# Reshaping a minibinder's interface with a RelE/ParE family toxin

The surface this binder covers is mostly helical, with a short stretch of strand along one side, and it mixes hydrophobic side chains with charged and polar ones. It belongs to a RelE/ParE family toxin from a type II toxin-antitoxin system of Verrucomicrobiota.

Target sequence, possibly a single domain of the protein: MAEEQFRVVFTERAGADLEDIVGYWSDRNDPERGVQYAHDLPHEAVRTLSRPSEARSGGYLLRSDYPEVEELSVFKRSYRILYLVKESEVEVEVLRFWPSRRDEPFQGRQRR

Starting minibinder, 79 residues long: QSKEEGYSSEQIVELILATIAAYISLARLILQENGKNTSREELVKKLEEKLKEKIEKYKDRLTEENIEEIIKKFEEAIQ

Predicted structure:
Amino acid sequence: MAEEQFRVVFTERAGADLEDIVGYWSDRNDPERGVQYAHDLPHEAVRTLSRPSEARSGGYLLRSDYPEVEELSVFKRSYRILYLVKESEVEVEVLRFWPSRRDEPFQGRQRR
Amino acid sequence: QSKEEGYSSEQIVELILATIAAYISLARLILQENGKNTSREELVKKLEEKLKEKIEKYKDRLTEENIEEIIKKFEEAIQ
């Protein structure tokens, strides 16, 4: 219970990803759902990743580019939160809010 | 060709407002969790800059009334 808390911070790219999520749901005539996800994703990141035990054991690292990048699947695996644990700064930096590998939802959000 | 070209002006207003609501929600979270290291004034300034950016991006497809509505709702939301 006396676990030291990480500060959770967000990159500009993560903010842009929330914008893309809003756009996806707006395209489906459900902008309120987009807004709800854009609210819920950062809040879930803070709730879970501010706890170091959760941040260090959050899930699979991305295999492609950076072994340090960790992943948290949320909302029945609808979205993935990609983050870095910065031990020396006592913080977690959220890099991306990424829809799961479902087709089509975000055409400007490509995995290269 | 962007995905937004099929939107009506009403849909563009809704998209801008939804986008800005998401950023306001994020700003409020940042203040709650990092208030010691983050200025409310700086976050409001960034929100204003984002709003201006979105209005400018779509200004040729927005009426003056649309822009007034967007600004009014933004001001209400940052209270």

Nothing here is measured at the bench: every structure and every effect on binding is computed.

At the start, the binder's second helix makes most of the contacts, joined by Y7 in the preceding loop and K54 in the third helix. Each mutant is built on the running best and compared with it, and its changes are carried forward only if predicted binding improves.

## 1. E14V/E33W

After E14V/E33W, the binder is predicted to hold the target far more loosely than the starting design does. Both positions lie in the second helix, where E14 rests against target P31 and E33 against target V46. The mutant cannot be placed reliably on the target, so there are no new contacts to read. Tryptophan may be too bulky here, but either change could be responsible, and both are dropped.

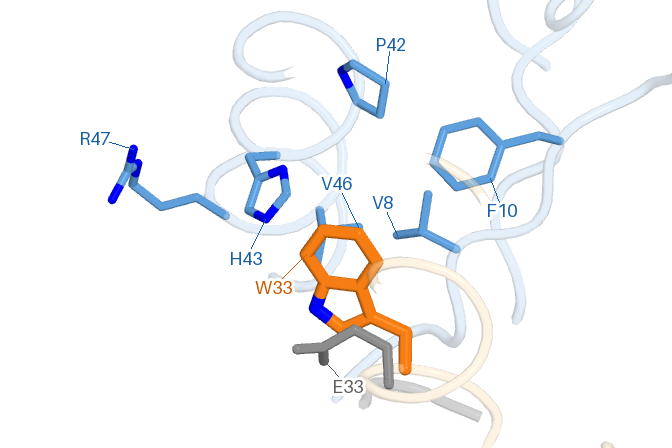
E33W, laid onto the earlier design's pose, with the old side chain in gray, the new one in orange and target residues including F10, H43 and V46 in blue. Only one of the repeated predictions is pictured each time, with dashes for its possible hydrogen bonds; the description keeps to bonds found in a majority of the models.

## 2. T19M/L26V

With T19M/L26V in place, the binder is expected to bind much worse. In the starting design's second helix, T19 lies against target E19, and L26 against the hydrophobic target residues F10 and P42. The mutant has no dependable binding pose. Valine is shorter than leucine and less comfortable in a helix, which could weaken that packing, though its effect cannot be separated from the methionine's. The starting design stays.

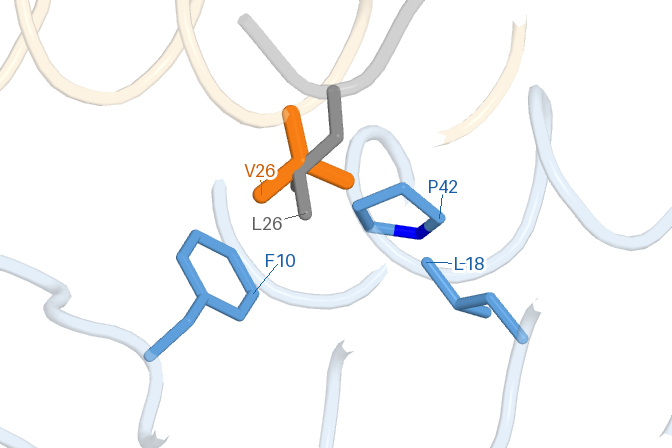
L26V beside target F10, L18 and P42.

## 3. E14Q/L26W

Against the running best, E14Q/L26W likely wins on predicted binding. Binder W26 keeps leucine's contacts with target F10 and P42 and extends to target G15 and L18. Glycine has no side chain, so it can leave room on a helix surface for a broad ring. Binder Q14 gives up the contact with target P31 and finds no lasting replacement. Wider packing is a plausible source of the gain, but removing a negative charge near an acidic target helix could also help. Both changes are carried forward.

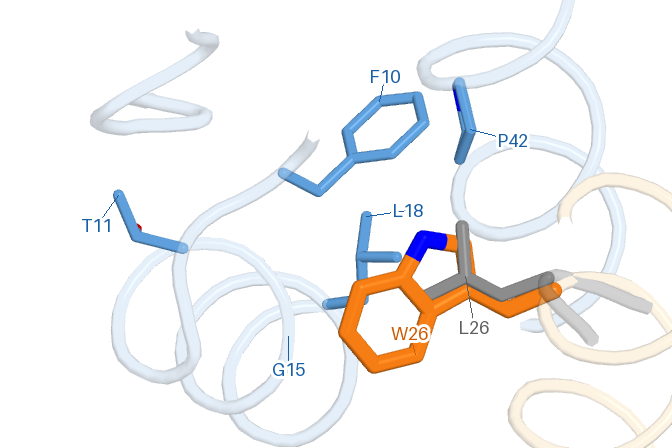
L26W among target F10, G15, L18 and P42.

## 4. Y23R

Introduce Y23R and what you get is a predicted improvement in binding. The tyrosine, midway along the binder's second helix, packs against target E19 and hydrogen-bonds to it. Arginine forms salt bridges with target E12 and E19 while lying along target G15 and E19. These glutamates sit two turns apart on the same helix face, and a long, positively charged side chain appears well suited to reach both. Y23R joins the running best.

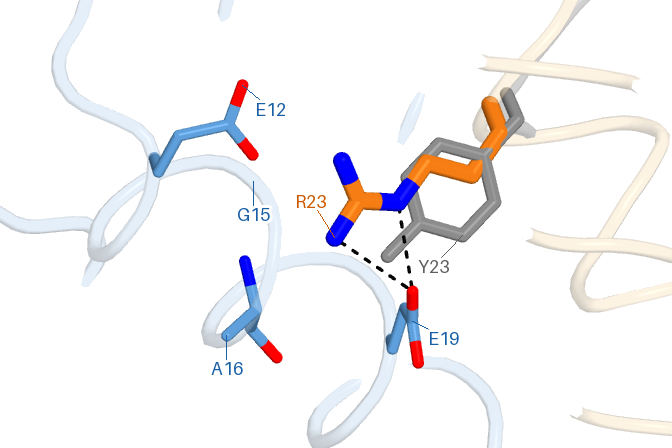
Y23R with target E12, G15, A16 and E19.

## 5. A21N/S25T

After A21N/S25T, the modelled grip on the target is far looser than that of the running best. In the second helix, A21 has no lasting target contact, and S25 only grazes target H39 and H43. The new N21 brushes target V35, and T25 settles against target H39. These contacts do not explain the loss. Asparagine and threonine are both mediocre helix formers, which may contribute. Neither is kept.

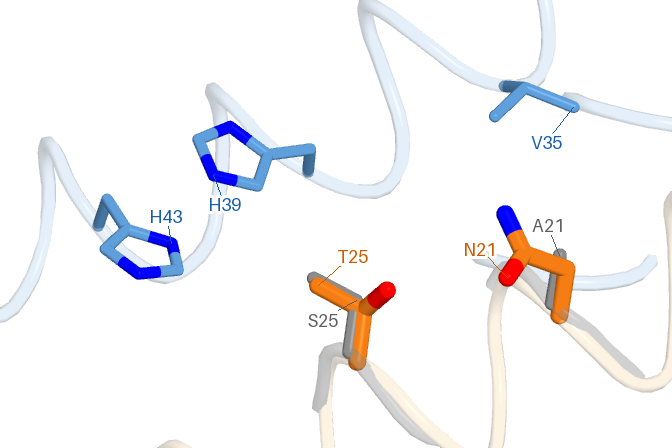
A21N/S25T near target V35, H39 and H43.

## 6. E33K

With E33K in place, the binder is predicted to bind much worse. Glutamate and lysine both lie against target V46 from late in the second helix, so packing alone offers no explanation. Because this change comes by itself, the loss belongs to position 33, and a reasonable inference is that positive charge is unwelcome there. The running best keeps E33.

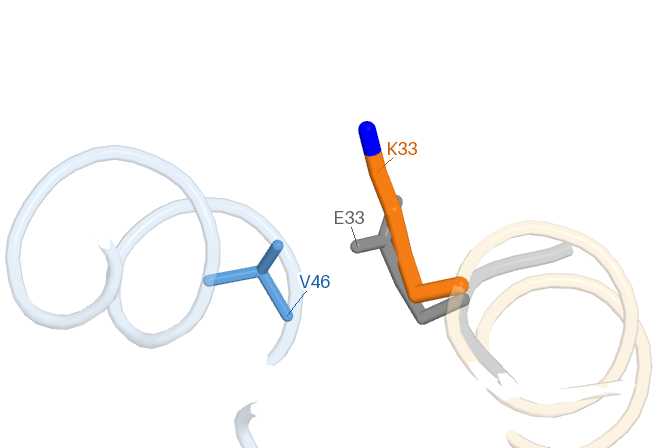
E33K next to target V46.

## 7. Q1P/L15K

Set against the running best, Q1P/L15K likely loses on computed binding. At the binder's N-terminus, proline gives up a faint contact with target D27. In the second helix, L15 skims target G23 and S26, whereas K15 packs against target S26 and forms a salt bridge with target D27. Meanwhile, binder Y7 loses its hydrogen bond to that aspartate's backbone. The new bridge may come at the expense of an existing interaction, although the proline could share the blame. Both changes are discarded.

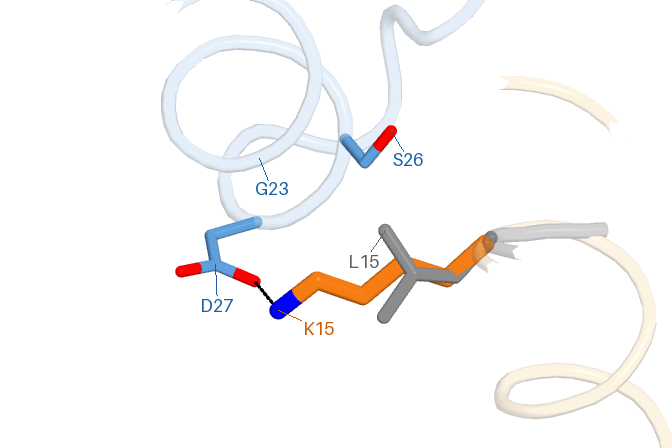
L15K facing target G23, S26 and D27.

## 8. A18M/L29D

Introduce A18M/L29D and the result is a steep decline in predicted binding. In the running best's second helix, A18 lightly touches target V22 and V35, and L29 nestles against target P42, H43 and V46. No trustworthy pose emerges for the mutant. Pressing a charged aspartate onto a largely nonpolar patch would be costly, and methionine might also crowd the space around position 18. The running best is unchanged.

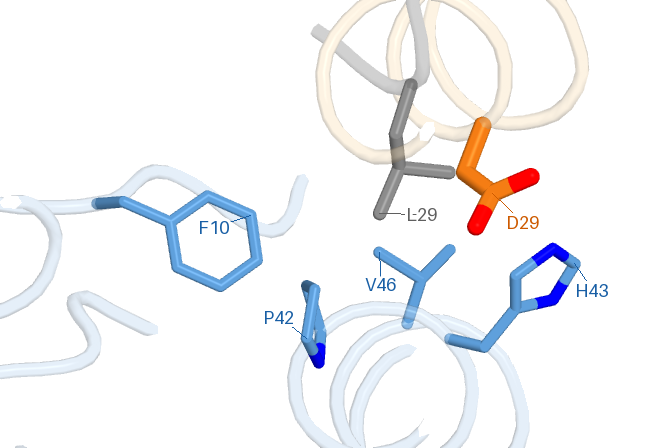
L29D with target F10, P42, H43 and V46.

## 9. T19R/A22Y

After T19R/A22Y, the binder is expected to hold on far more weakly than the running best. Both changes enlarge side chains in the second helix. Position 19 moves its packing from target E19 to target V22. Binder Y22 presses on target V22 and A38, which alanine only grazes, and hydrogen-bonds to target E19.

The whole binder also shifts: its Y7 loses the hydrogen bonds to target D27, and its R23 loses the salt bridge to target E12. The added bulk seems to push it off its established contacts, and the pair is dropped.

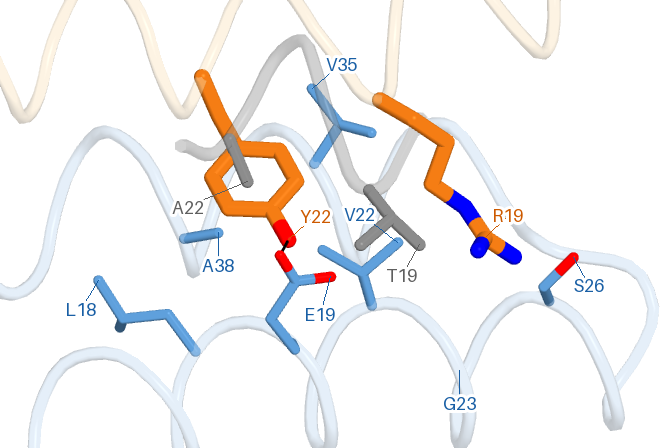
T19R/A22Y with target residues including E19, V22 and A38.

## 10. E33N/N34L

With E33N/N34L in place, predicted binding is about the same. Binder N33 lies against target V46 just as glutamate does. Next along the second helix, N34 packs against target R7 and hydrogen-bonds to the backbone of target V8, while leucine, whose side chain cannot make that bond, only brushes them. Unless the changes offset each other, neither the charge at 33 nor this hydrogen bond seems essential. A tie leaves the running best in place.

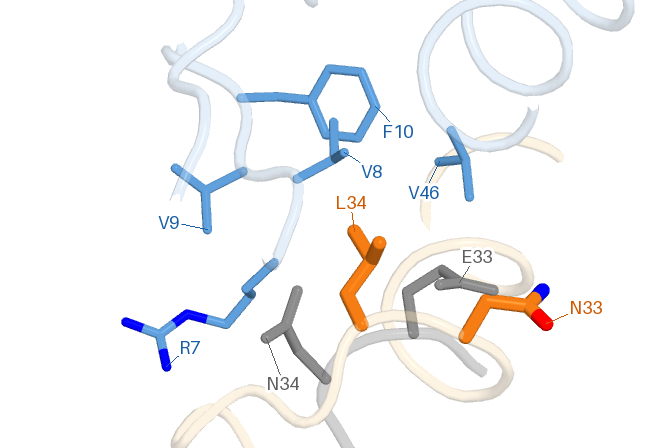
E33N/N34L beside target R7, V8, V9, F10 and V46.

## 11. E33D/K46E

Compared with the running best, E33D/K46E likely loses on modelled binding. The shorter D33 scarcely reaches target V46. Position 46 of the binder, in its third helix, makes no lasting target contact as either lysine or glutamate, but nearby binder K50 loses a salt bridge to target E19. Shorter reach could matter, as could extra negative charge near the target's glutamates. Neither change is carried forward.

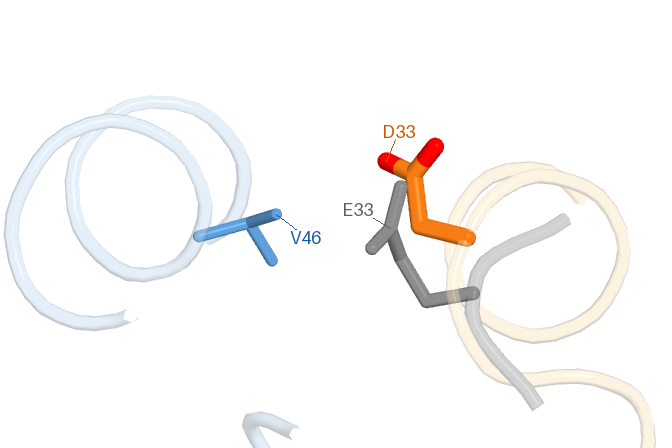
E33D next to target V46.

## 12. Y7H/K54H

Make the changes Y7H/K54H and predicted binding declines. The loop residue Y7 hydrogen-bonds to both the side chain and the backbone of target D27, whereas H7 only skims target D27 and N29. In the third helix, the salt bridge from K54 to target E19 becomes a hydrogen bond from a mostly neutral histidine. Either weakened interaction could account for the loss, and the running best stands.

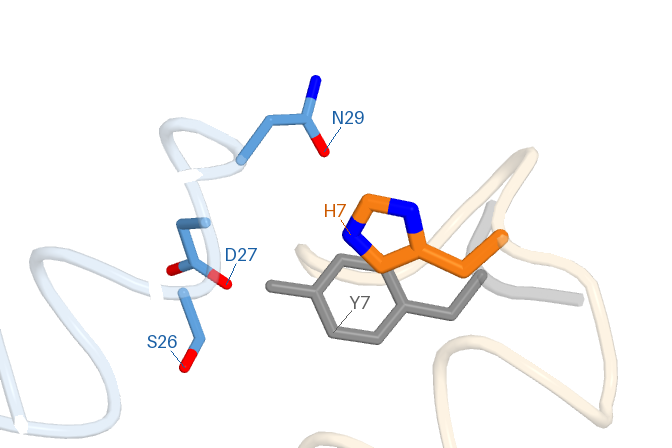
Y7H near target S26, D27 and N29.

## 13. L15S/N34E

After L15S/N34E, the computed hold on the target is much looser than the running best's. Early in the second helix, S15 retains only a faint contact with target S26. Toward the other end, position 34 leaves target R7 and V8, with glutamate now lying against target V9 and hydrogen-bonding to the backbone of target F10.

Elsewhere, binder Q11 gains a hydrogen bond to target N29, and binder A21 meets target V35. However, binder R23 loses its salt bridge to target E12 and its packing against target G15 and E19, which plausibly outweighs the gains. The mutant is set aside.

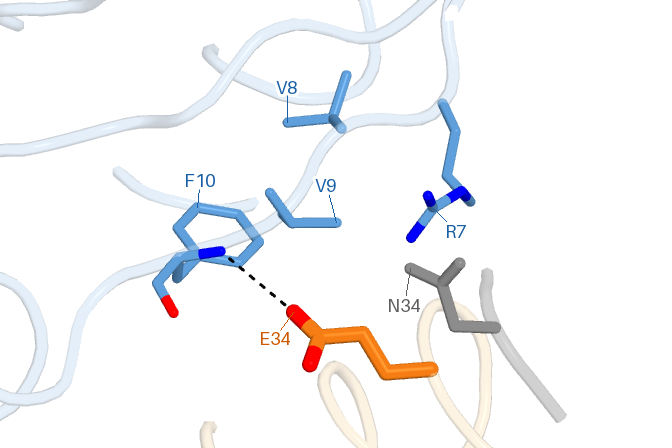
N34E along target R7, V8, V9 and F10.

## 14. Y7Q

With Y7Q in place, the binder is expected to bind worse. Tyrosine's hydrogen bonds to target D27 disappear, and glutamine finds no stable partner on the target. Since glutamine and histidine can both form hydrogen bonds, polarity alone seems insufficient at this loop position. Tyrosine's rigid ring probably delivers its hydroxyl at a suitable distance. Y7 stays.

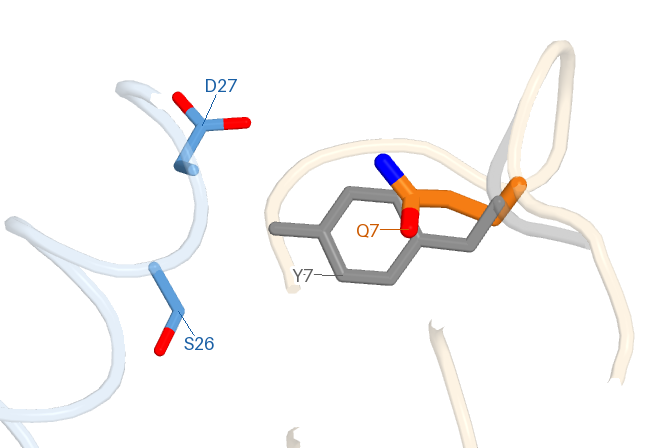
Y7Q near target S26 and D27.

## 15. W26I

Against the running best, W26I is predicted to lose by a wide margin. Isoleucine still meets target F10, L18 and P42 but no longer reaches target G15, and binder K50 loses its salt bridge to target E19. Hydrophobic character is apparently not enough. Like the valine in mutant 2, isoleucine branches right beside the backbone, a shape that may suit this helical position poorly. The change is rejected.

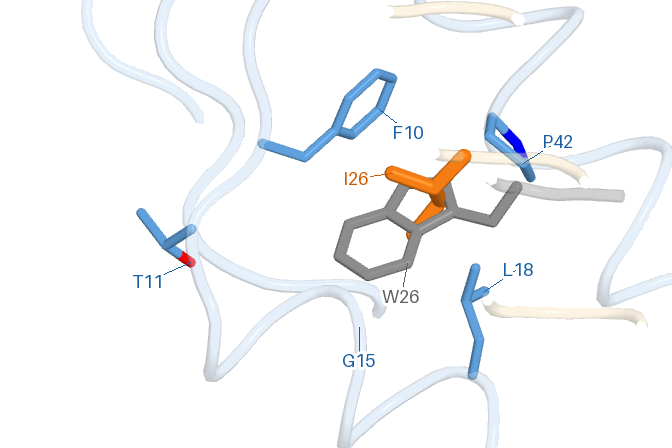
W26I among target F10, G15, L18 and P42.

## 16. Y7F/W26I

Introduce Y7F/W26I and you get a decline in computed binding. Lacking the hydroxyl, binder F7 makes no hydrogen bonds to target D27 and only grazes it and target S26. Binder I26 again misses target G15, and the bridge from binder K50 to target E19 is again lost. The drop is smaller than with W26I alone, a difference the contacts do not explain. Neither change is kept.

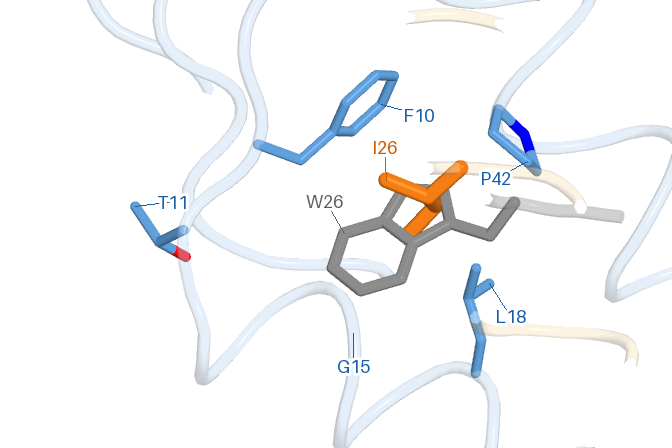
W26I with target F10, T11, G15, L18 and P42.

## 17. W26L/N37E

After W26L/N37E, the binder is predicted to hold the target more tightly than the running best does. Near the end of the second helix, N37 only brushes target R7, whereas E37 forms a salt bridge with it. Leucine, restored at 26, packs against target F10, L18 and P42 without reaching target G15, and binder K50 loses its bridge to target E19.

The same contacts vanish with W26I, so their loss need not be decisive, and side-chain shape may matter more. The new salt bridge is a plausible source of the gain, but no mutant isolates it or shows that leucine beats tryptophan. Both changes are carried forward.

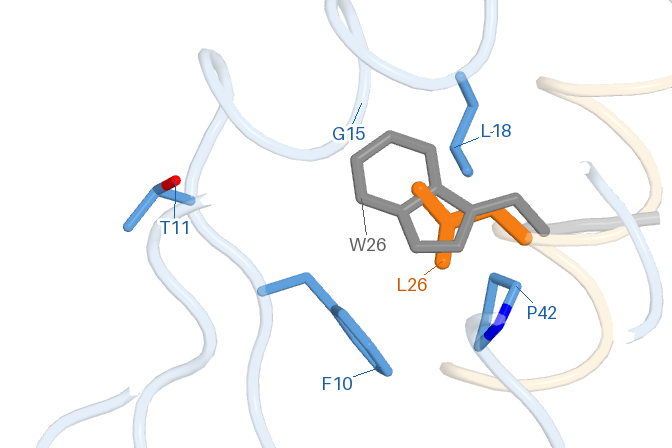
W26L among target F10, G15, L18 and P42.

## 18. L29A

With L29A in place, modelled binding is worse. From the second helix, L29 spans target F10, P42, H43 and V46, while alanine reaches only target P42 and H43. Its neighbors adjust: binder A22, S25 and I30 gain contacts with target L18, H39 and F10, respectively, and binder L26 loses target P42. This rearrangement apparently cannot replace leucine's coverage of the patch, and L29 is retained.

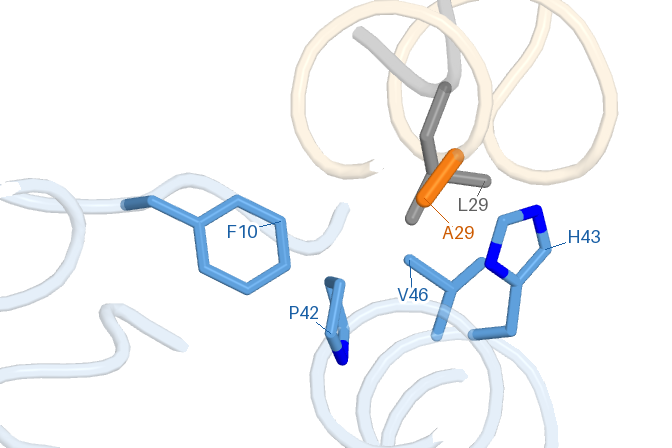
L29A facing target F10, P42, H43 and V46.

## 19. L29A/E37D

Next to the running best, L29A/E37D likely loses on predicted binding. Alanine again gives up target F10 and V46, and binder A22, S25 and I30 make the same new contacts. Binder D37 keeps the negative charge but loses the salt bridge to target R7, presumably because it is one carbon shorter. L29A alone already gives a comparable decline, so the cost of E37D is uncertain. Both changes are dropped.

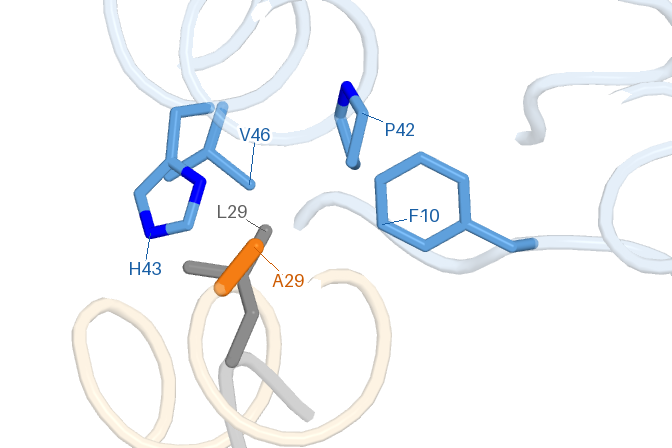
L29A with target F10, P42, H43 and V46.

## The resulting design

The overall best is mutant 17, which is predicted to bind far better than the starting design and has a confidently modelled interface. It differs from the start by E14Q/Y23R/N37E, position 26 having returned to leucine.

Final sequence: QSKEEGYSSEQIVQLILATIAARISLARLILQENGKETSREELVKKLEEKLKEKIEKYKDRLTEENIEEIIKKFEEAIQ

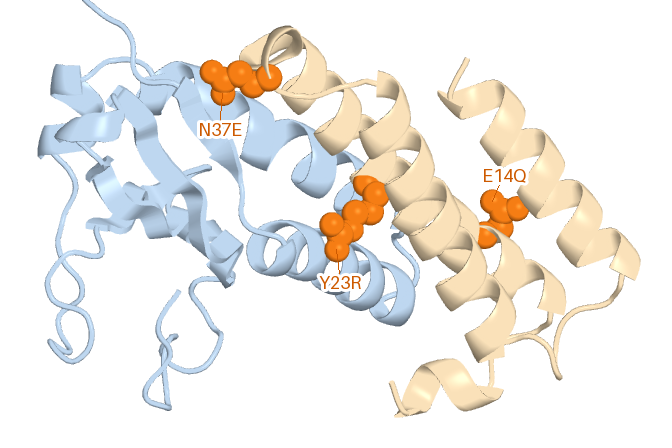
The whole final complex, with the target in pale blue, the binder in pale orange and the side chains that differ from the start as orange spheres.

## What this target wants from a binder

The predictions favor substantial hydrophobic side chains over the patch formed by target F10, L18, P42 and V46. Leucine or tryptophan serves at binder position 26, and leucine at 29.

Around that patch, they favor complementary charges on long side chains. The clearest case is arginine at binder position 23, which spans target E12 and E19. In the final design, binder K50 and K54 pair with those same glutamates, and binder E37 reaches target R7, though these residues are never tested alone. In the binder's loop, tyrosine is the preferred residue at 7, where it hydrogen-bonds to target D27.

The predictions disfavor branching next to the backbone at binder position 26, a small side chain at 29, lysine at 33 and replacement of Y7. Paired changes also suggest caution with negative charge at 29 and added bulk at 19 and 22. Several mutants gain contacts and still lose predicted affinity, so weigh each new contact against what it disturbs, especially around binder Y7 and R23.